Client: An arginine stands out on the helical patch where my nanobody sits. The target is bacterial 6-carboxy-5,6,7,8-tetrahydropterin synthase: MWIISKEFRFDAAHKLPHHDGKCQRLHGHSFVGKVSIKSDSLKSEGSQVGMVLDYGIIKKYLEPMRDRYLDHHYLNESTGLENPTSEELARWIFNYLKQDGLEGLYSVEIQETCTSSCIYFGEDEA

The starting nanobody is: EVQLVESGGGLVQPGGSLRLSCAASGFTLDLYAMAWFRQAPGKEREGVSGIKDYIEKTYYADSVKGRFTISSDNAKNTVYLQMNSLRPEDTAVYYCARDKTYPPNVLSPENYDYWGKGTLVTVSS

Folding the sequences together gives this model.
Amino acid sequence: MWIISKEFRFDAAHKLPHHDGKCQRLHGHSFVGKVSIKSDSLKSEGSQVGMVLDYGIIKKYLEPMRDRYLDHHYLNESTGLENPTSEELARWIFNYLKQDGLEGLYSVEIQETCTSSCIYFGEDEA
Amino acid sequence: EVQLVESGGGLVQPGGSLRLSCAASGFTLDLYAMAWFRQAPGKEREGVSGIKDYIEKTYYADSVKGRFTISSDNAKNTVYLQMNSLRPEDTAVYYCARDKTYPPNVLSPENYDYWGKGTLVTVSS
């Protein structure tokens, strides 16, 4: 079994309206995200032979989404999330990439400026 | 300013072909879902075909699969719809559109907020 990951960064602003501290007001962060792809096998032929998935393919899914919705955006508006915590953002990004059909998508991790992070693995399906 | 300009419509016999073009300005195609819609007289606007060029994915309504092909040319900032084996029921005004926001239902018109003026296609027996 293999897991590969691609890190990405964006600078964005958000409000957390239900927070009882500073985050209730508009504020910005430099976010670090990580997309992970899982496979039990490697590609057996073609340009991706010996890989789980070419990192360039992951980049094609990530960069348009990051540029259009995340980087230099006000997340409450650009994503439509009322309360864009790290958890909600991780889920939003996961669901976006899943709907675009990113092969083998396993998890999305979001870090704000602290040492804490949130990882979303999606919802189980039978 | 975002603008979409369709061209290539006209009168064609059943079984004929037409190629529609949608010239885009004010944005680059490769960040957006783009789609063709059509509206026949007395009918609702319906999705025909869509493209997410950034991940090389195309979408087609069942009624046009195998007959229509959507493509894009990023250098010309233009989306195309090649329509082959045209039928009288394909008669409609065809509109080019750019998606509103994520997540797009590629063939649903409510997910689009920029529209061209349309180009008329008439398939006459």

Numbering runs sequentially along each chain. How is that arginine held?

Consultant: Target Arg68 forms a salt bridge with binder Asp99, lies against Tyr32, and hydrogen-bonds to the backbone of Leu31 and Lys100. The binder's CDR2 reaches target Lys60, Tyr61, Pro64 and Asp100, while CDR3 extends toward Trp92 and Tyr96. All structures and outcomes here are computed predictions about the interface, not measurements.

Client: With the starting design as parent, what does K52R+E56D+D99E+T101G do?

Consultant: The modelled interface deteriorates sharply. In the parent, binder Lys52, Glu56 and Asp99 form salt bridges with target Asp100, Lys60 and Arg68 respectively, while Thr101 is peripheral. The mutant has no dependable placement. Every charge is preserved, so side-chain reach or shape may matter, though no one change can be blamed.

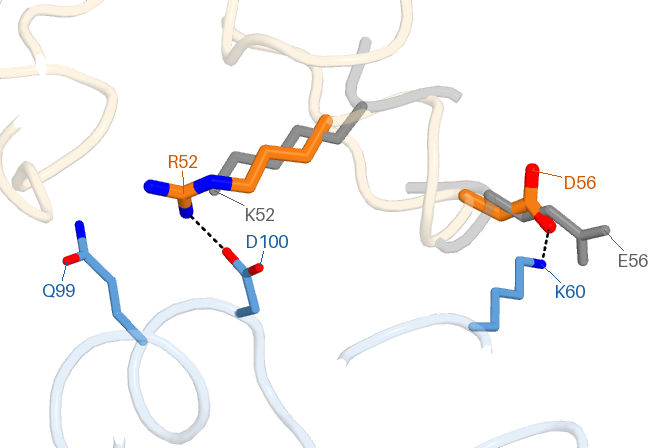
K52R and E56D near target Lys60, Gln99 and Asp100, with old side chains gray, new ones orange and target residues blue. In every panel, a dashed line is a polar contact in that particular model; the text follows the consensus of the predictions, so the two can differ.

Client: And Y32L+Y54W+K100N+Y102S?

Consultant: This is expected to be a much weaker binder, and its position is uncertain. It replaces the binder tyrosines that rest on target Arg68, on Pro64 and Asp100, and on Trp92, Tyr96 and Gln99. Disturbing so much ring packing could explain the loss, but the changes cannot be separated.

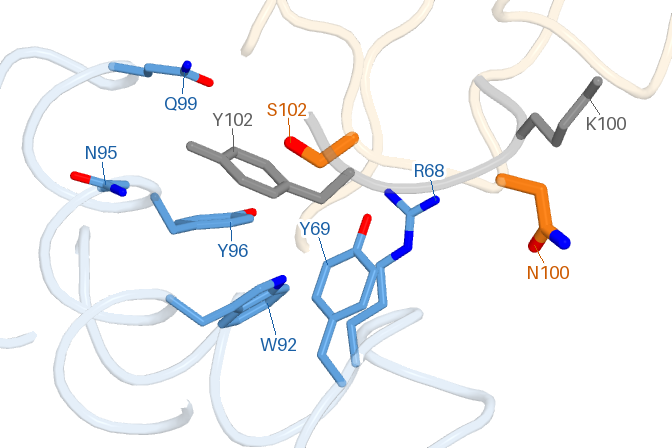
Y102S and K100N, laid onto the parent's pose, with target Arg68, Tyr69, Trp92 and Tyr96.

Client: What about I55T alone, in CDR2?

Consultant: The modelled interface deteriorates greatly. Binder Ile55 nestles against target Tyr61 and Asp100, whereas the threonine mutant finds no convincing fit. Threonine is also branched, but smaller and polar, so the tyrosine ring probably needs a fuller hydrocarbon partner.

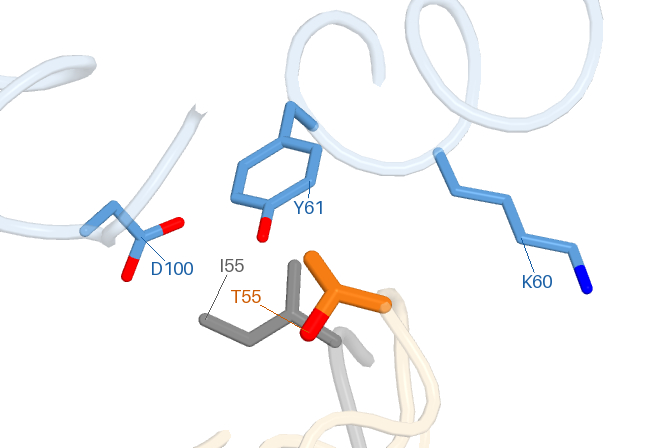
I55T beside target Lys60, Tyr61 and Asp100.

Client: How does D99E fare by itself, in CDR3?

Consultant: It is expected to be a far weaker binder. The parent's Asp99 pairs with target Arg68, and glutamate leaves the whole docking in doubt. One extra methylene apparently puts the charge in the wrong place. This change alone could account for the first mutant's result.

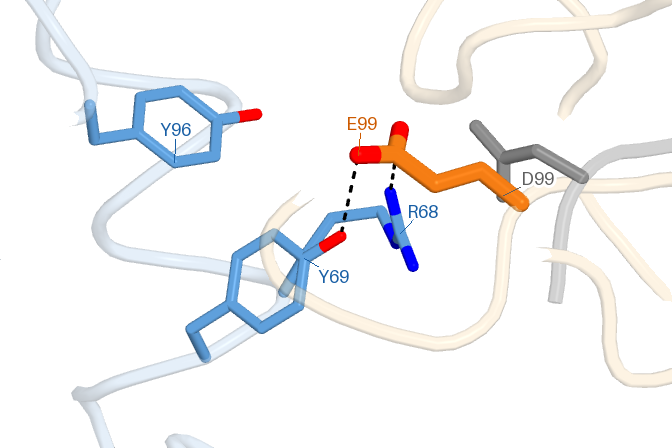
D99E with target Arg68, Tyr69 and Tyr96.

Client: Next is Y54R, in CDR2.

Consultant: Expect a weaker binder. Binder Tyr54 covers target Pro64 and both touches and hydrogen-bonds to Asp100. Arginine could in principle pair with that acid, but no reliable arrangement emerges. A flat ring against the proline seems more useful than an added charge.

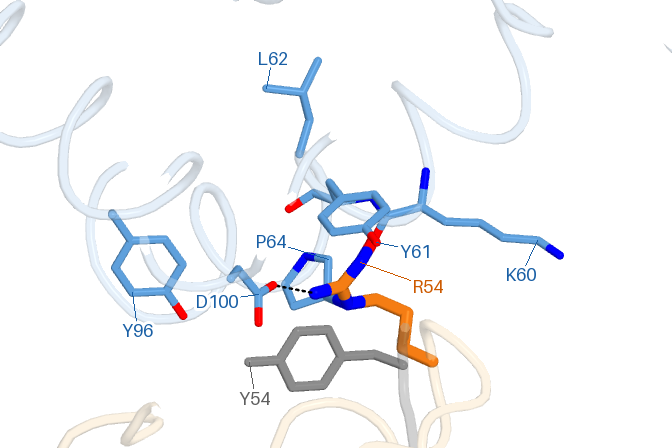
Y54R among target Tyr61, Pro64, Tyr96 and Asp100.

Client: Does Y102R, in CDR3, make a difference?

Consultant: The modelled interface holds about level. Binder Tyr102 lies against target Trp92, Tyr96 and Gln99, with a backbone hydrogen bond to Tyr69. Arginine merely grazes Tyr69, and the contacts do not explain why that costs so little. The parent stays the same.

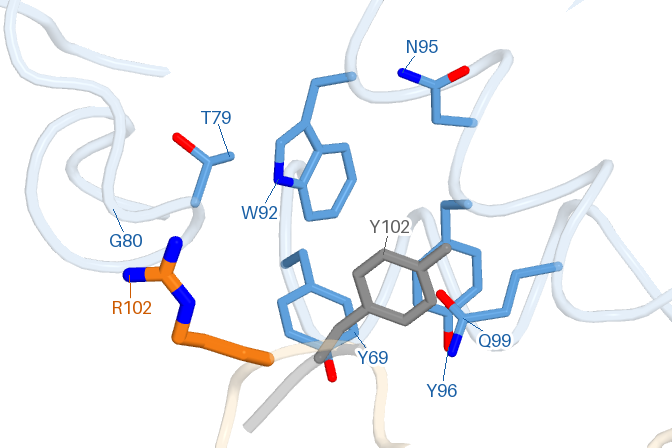
Y102R near target Tyr69, Trp92, Tyr96 and Gln99.

Client: And Y102F at the same position?

Consultant: This one is expected to be a stronger binder. Phenylalanine keeps the backbone bond to target Tyr69 and the contact with Trp92 and Tyr96, while leaning on Asn95 in place of Gln99. Dropping the hydroxyl may let the ring settle better among these aromatics. This mutant becomes the parent.

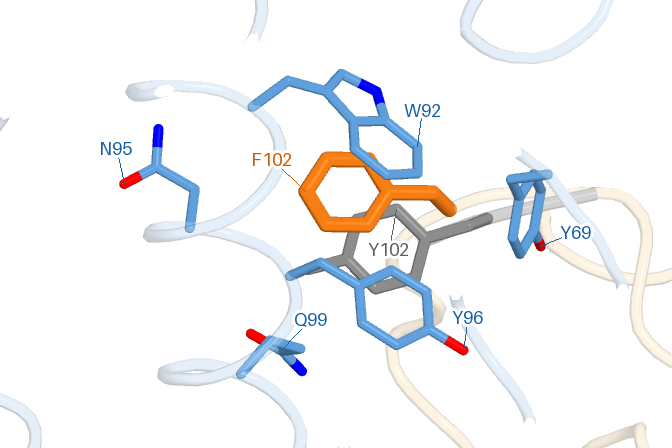
Y102F with target Tyr69, Trp92, Asn95, Tyr96 and Gln99.

Client: What follows from D30S+P104L+S108E+N111D?

Consultant: The modelled interface improves greatly. Binder Pro104 only brushes target Gln99, but Leu104 hydrogen-bonds to it through the backbone, plausibly because leucine has the amide hydrogen that proline lacks. Binder Tyr54 gains a hydrogen bond to target Tyr96, and the Lys100 backbone bond to Arg68, seen in the starting design, returns.

Positions 30, 108 and 111 make no lasting target contact before or after, yet they could act indirectly, so the credit belongs to the set. All four changes carry forward into the new parent.

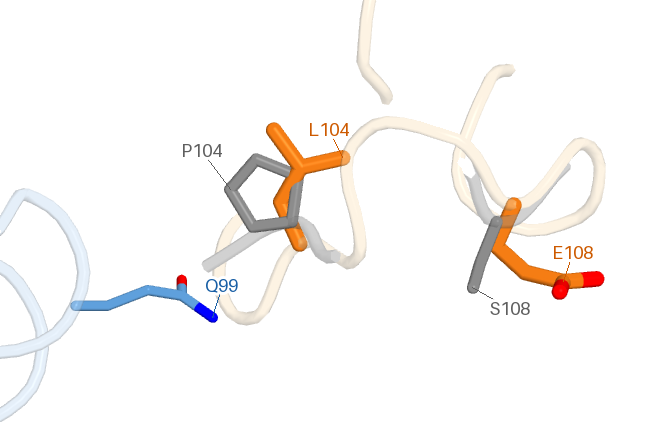
P104L and S108E, shown with target Gln99.

Client: On that parent, what about I55L+K100L+F102Y+P103Y?

Consultant: It is expected to be a much weaker binder. Binder Leu55 keeps target Tyr61 but trades Asp100 for Lys60, and Leu100 loses the backbone bond to Arg68. Tyr102 shifts away from Tyr96 toward Thr79, and Tyr54 no longer bonds to Tyr96.

There are new contacts too: binder Tyr103 meets target Asn95 and Gln99, and Lys57 bonds to Tyr61. They apparently cannot make up for the displaced ones.

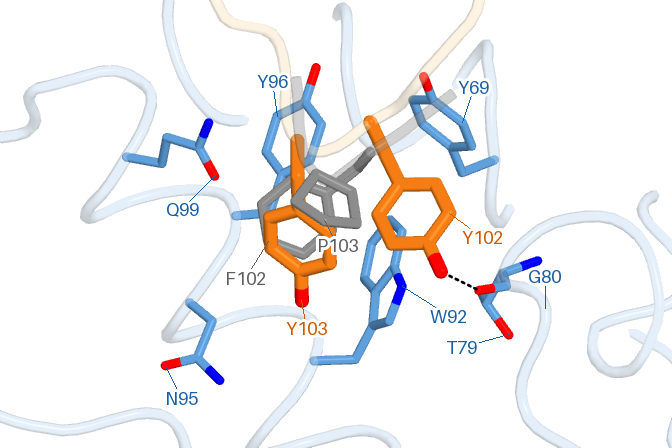
F102Y and P103Y near target Tyr69, Thr79, Trp92, Asn95 and Gln99.

Client: How about L29I+L31Y+K100R+T101G?

Consultant: The modelled interface is essentially unchanged. In CDR1, Tyr31 preserves leucine's contact with target Pro64 and its backbone bond to Arg68, and adds a hydrogen bond to Asp67. In CDR3, Arg100 gives up its backbone bond to Arg68. Gly101 stays peripheral and Ile29 stays off the target. Gain and loss may cancel, and none of these changes is kept.

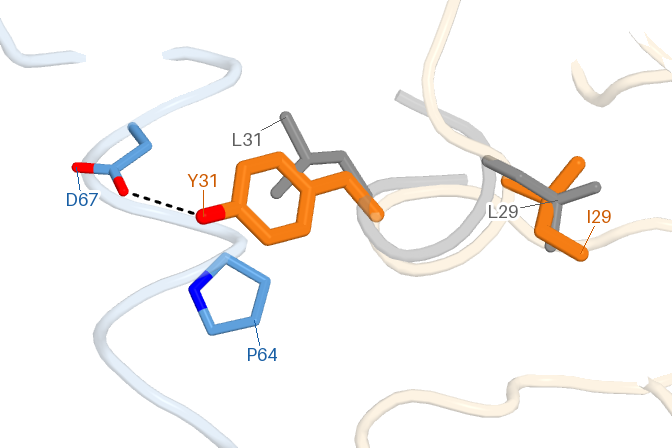
L31Y and L29I with target Pro64 and Asp67.

Client: And T101Y+F102Y+P103S+L104E, all in CDR3?

Consultant: The modelled interface deteriorates steeply. Binder Tyr101 now presses on target Tyr69 and Ser78 and bonds to the Glu77 backbone, while residues 102 to 104 each hydrogen-bond to Gln99. However, Tyr102 loses the contact with Trp92 and the backbone bond to Tyr69. The loop may be gaining polar contacts at the expense of a better seat on the aromatic patch.

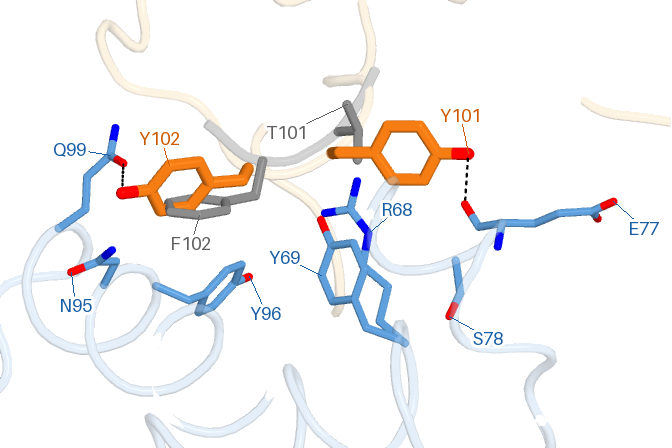
F102Y and T101Y with target Tyr69, Glu77, Ser78, Tyr96 and Gln99.

Client: What happens with Y32H+D99Q+F102M+P103A?

Consultant: A far weaker binder is expected, with no trustworthy orientation. Glutamine at binder position 99 removes the charge facing target Arg68, histidine shrinks the ring beside it, and methionine replaces the ring against Trp92 and Tyr96. Given D99E, the lost aspartate is a reasonable suspect, but it is not isolated here.

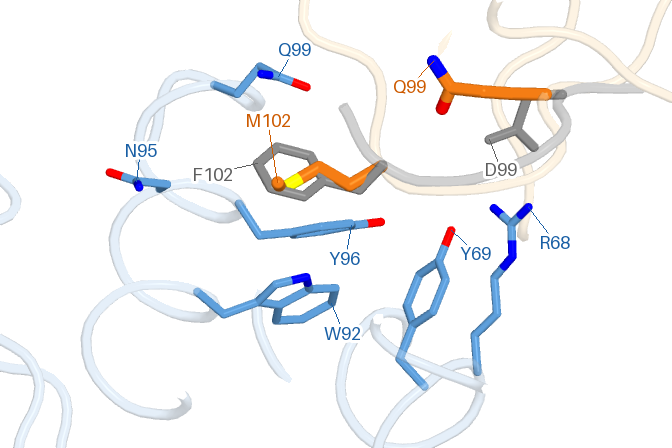
F102M and D99Q near target Arg68, Tyr69, Trp92 and Tyr96.

Client: Back in CDR2, what does I55P do?

Consultant: The modelled interface deteriorates severely, and the nanobody's placement becomes unclear. Proline is nonpolar, but it lacks isoleucine's reach toward target Tyr61 and Asp100 and constrains the backbone. Together with I55T, this suggests that the spot needs size and shape as well as hydrophobicity.

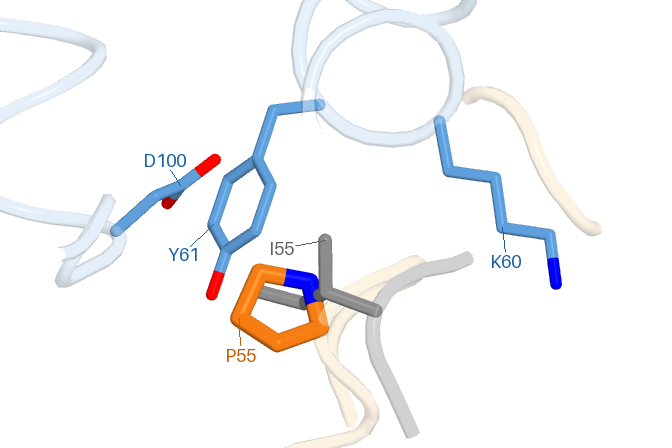
I55P beside target Lys60, Tyr61 and Asp100.

Client: And L104V?

Consultant: It is expected to bind about as well as the parent, which stays in place. Valine makes the same backbone hydrogen bond to target Gln99 as leucine. That fits the idea that the main chain matters more here than the size of the side chain.

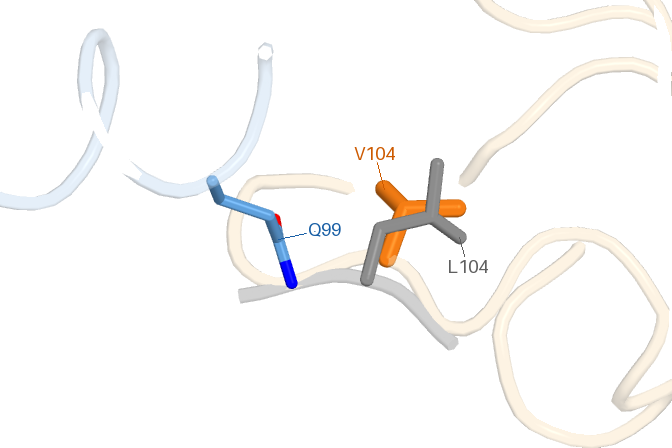
L104V next to target Gln99.

Client: What about T101L?

Consultant: Expect a much weaker binder. Binder Thr101 lightly touches target Arg68, Tyr69 and Ser78. Leucine extends that loose contact to Glu77 and Gly80 without gaining a firm hold. The contacts alone do not explain so large a drop, though extra bulk may disturb the loop.

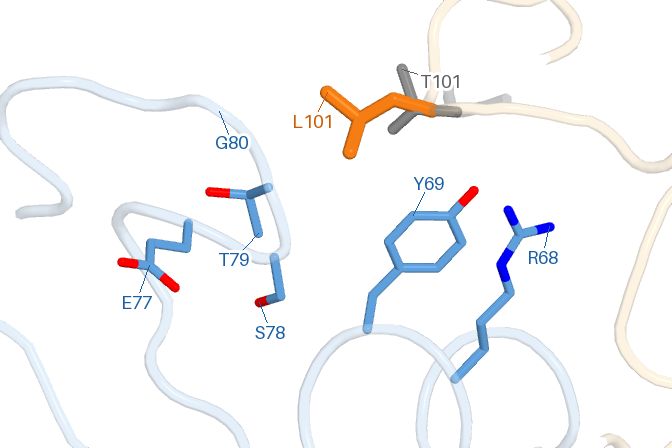
T101L among target Arg68, Tyr69, Glu77, Ser78 and Gly80.

Client: How does L31A+Y54K+I55V+F102Y turn out?

Consultant: The modelled interface deteriorates heavily, leaving no well-defined complex. The mutant trims the binder side chains that meet target Pro64 and Tyr61, removes the tyrosine that bonds to Tyr96 and Asp100, and restores the hydroxyl at 102. Earlier single changes show that positions 54, 55 and 102 are each sensitive, so several losses may add up.

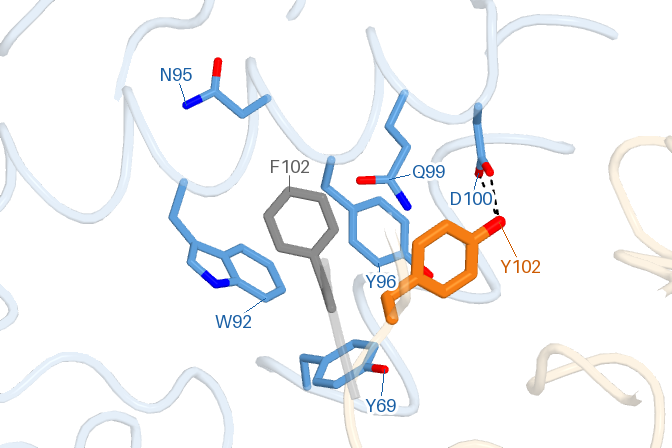
F102Y with target Tyr69, Trp92, Asn95, Tyr96 and Gln99.

Client: Which design comes out best overall?

Consultant: The one carrying Y102F and D30S+P104L+S108E+N111D. It is expected to be a far stronger binder than the starting design, although its predicted interface is only moderately certain. Its sequence is: EVQLVESGGGLVQPGGSLRLSCAASGFTLSLYAMAWFRQAPGKEREGVSGIKDYIEKTYYADSVKGRFTISSDNAKNTVYLQMNSLRPEDTAVYYCARDKTFPLNVLEPEDYDYWGKGTLVTVSS

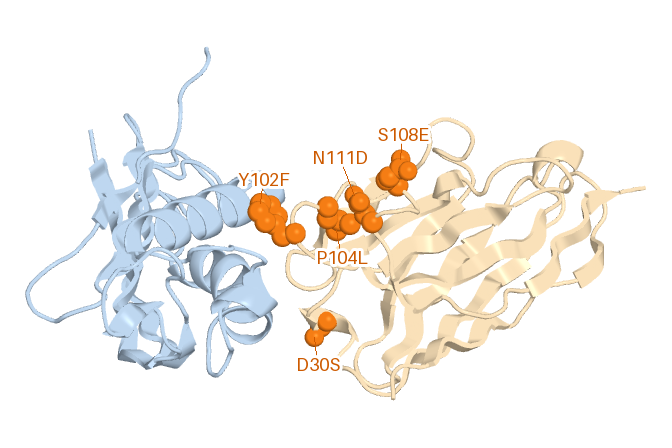
The final complex, with the target pale blue, the binder pale orange and side chains that differ from the start as orange spheres.

Client: So what does this target want from a binder?

Consultant: The predictions favor a short acid, binder Asp99, facing target Arg68, with Tyr32 and the backbone of residues 31 and 100 around it. In CDR2 they favor Tyr54 over target Pro64, bonding to Tyr96 and Asp100, and Ile55 against Tyr61. Binder Lys52 and Glu56 supply opposite charges for target Asp100 and Lys60, though neither is tested alone.

In CDR3, phenylalanine at 102 suits target Trp92 and Tyr96 better than tyrosine or arginine. Position 104 appears to need a backbone able to bond to target Gln99, and leucine or valine serves.

They argue against lengthening Asp99, putting arginine at 54, placing threonine or proline at 55, or adding bulk at 101. Extra hydrogen bonds offer little when they come with the loss of the central contacts.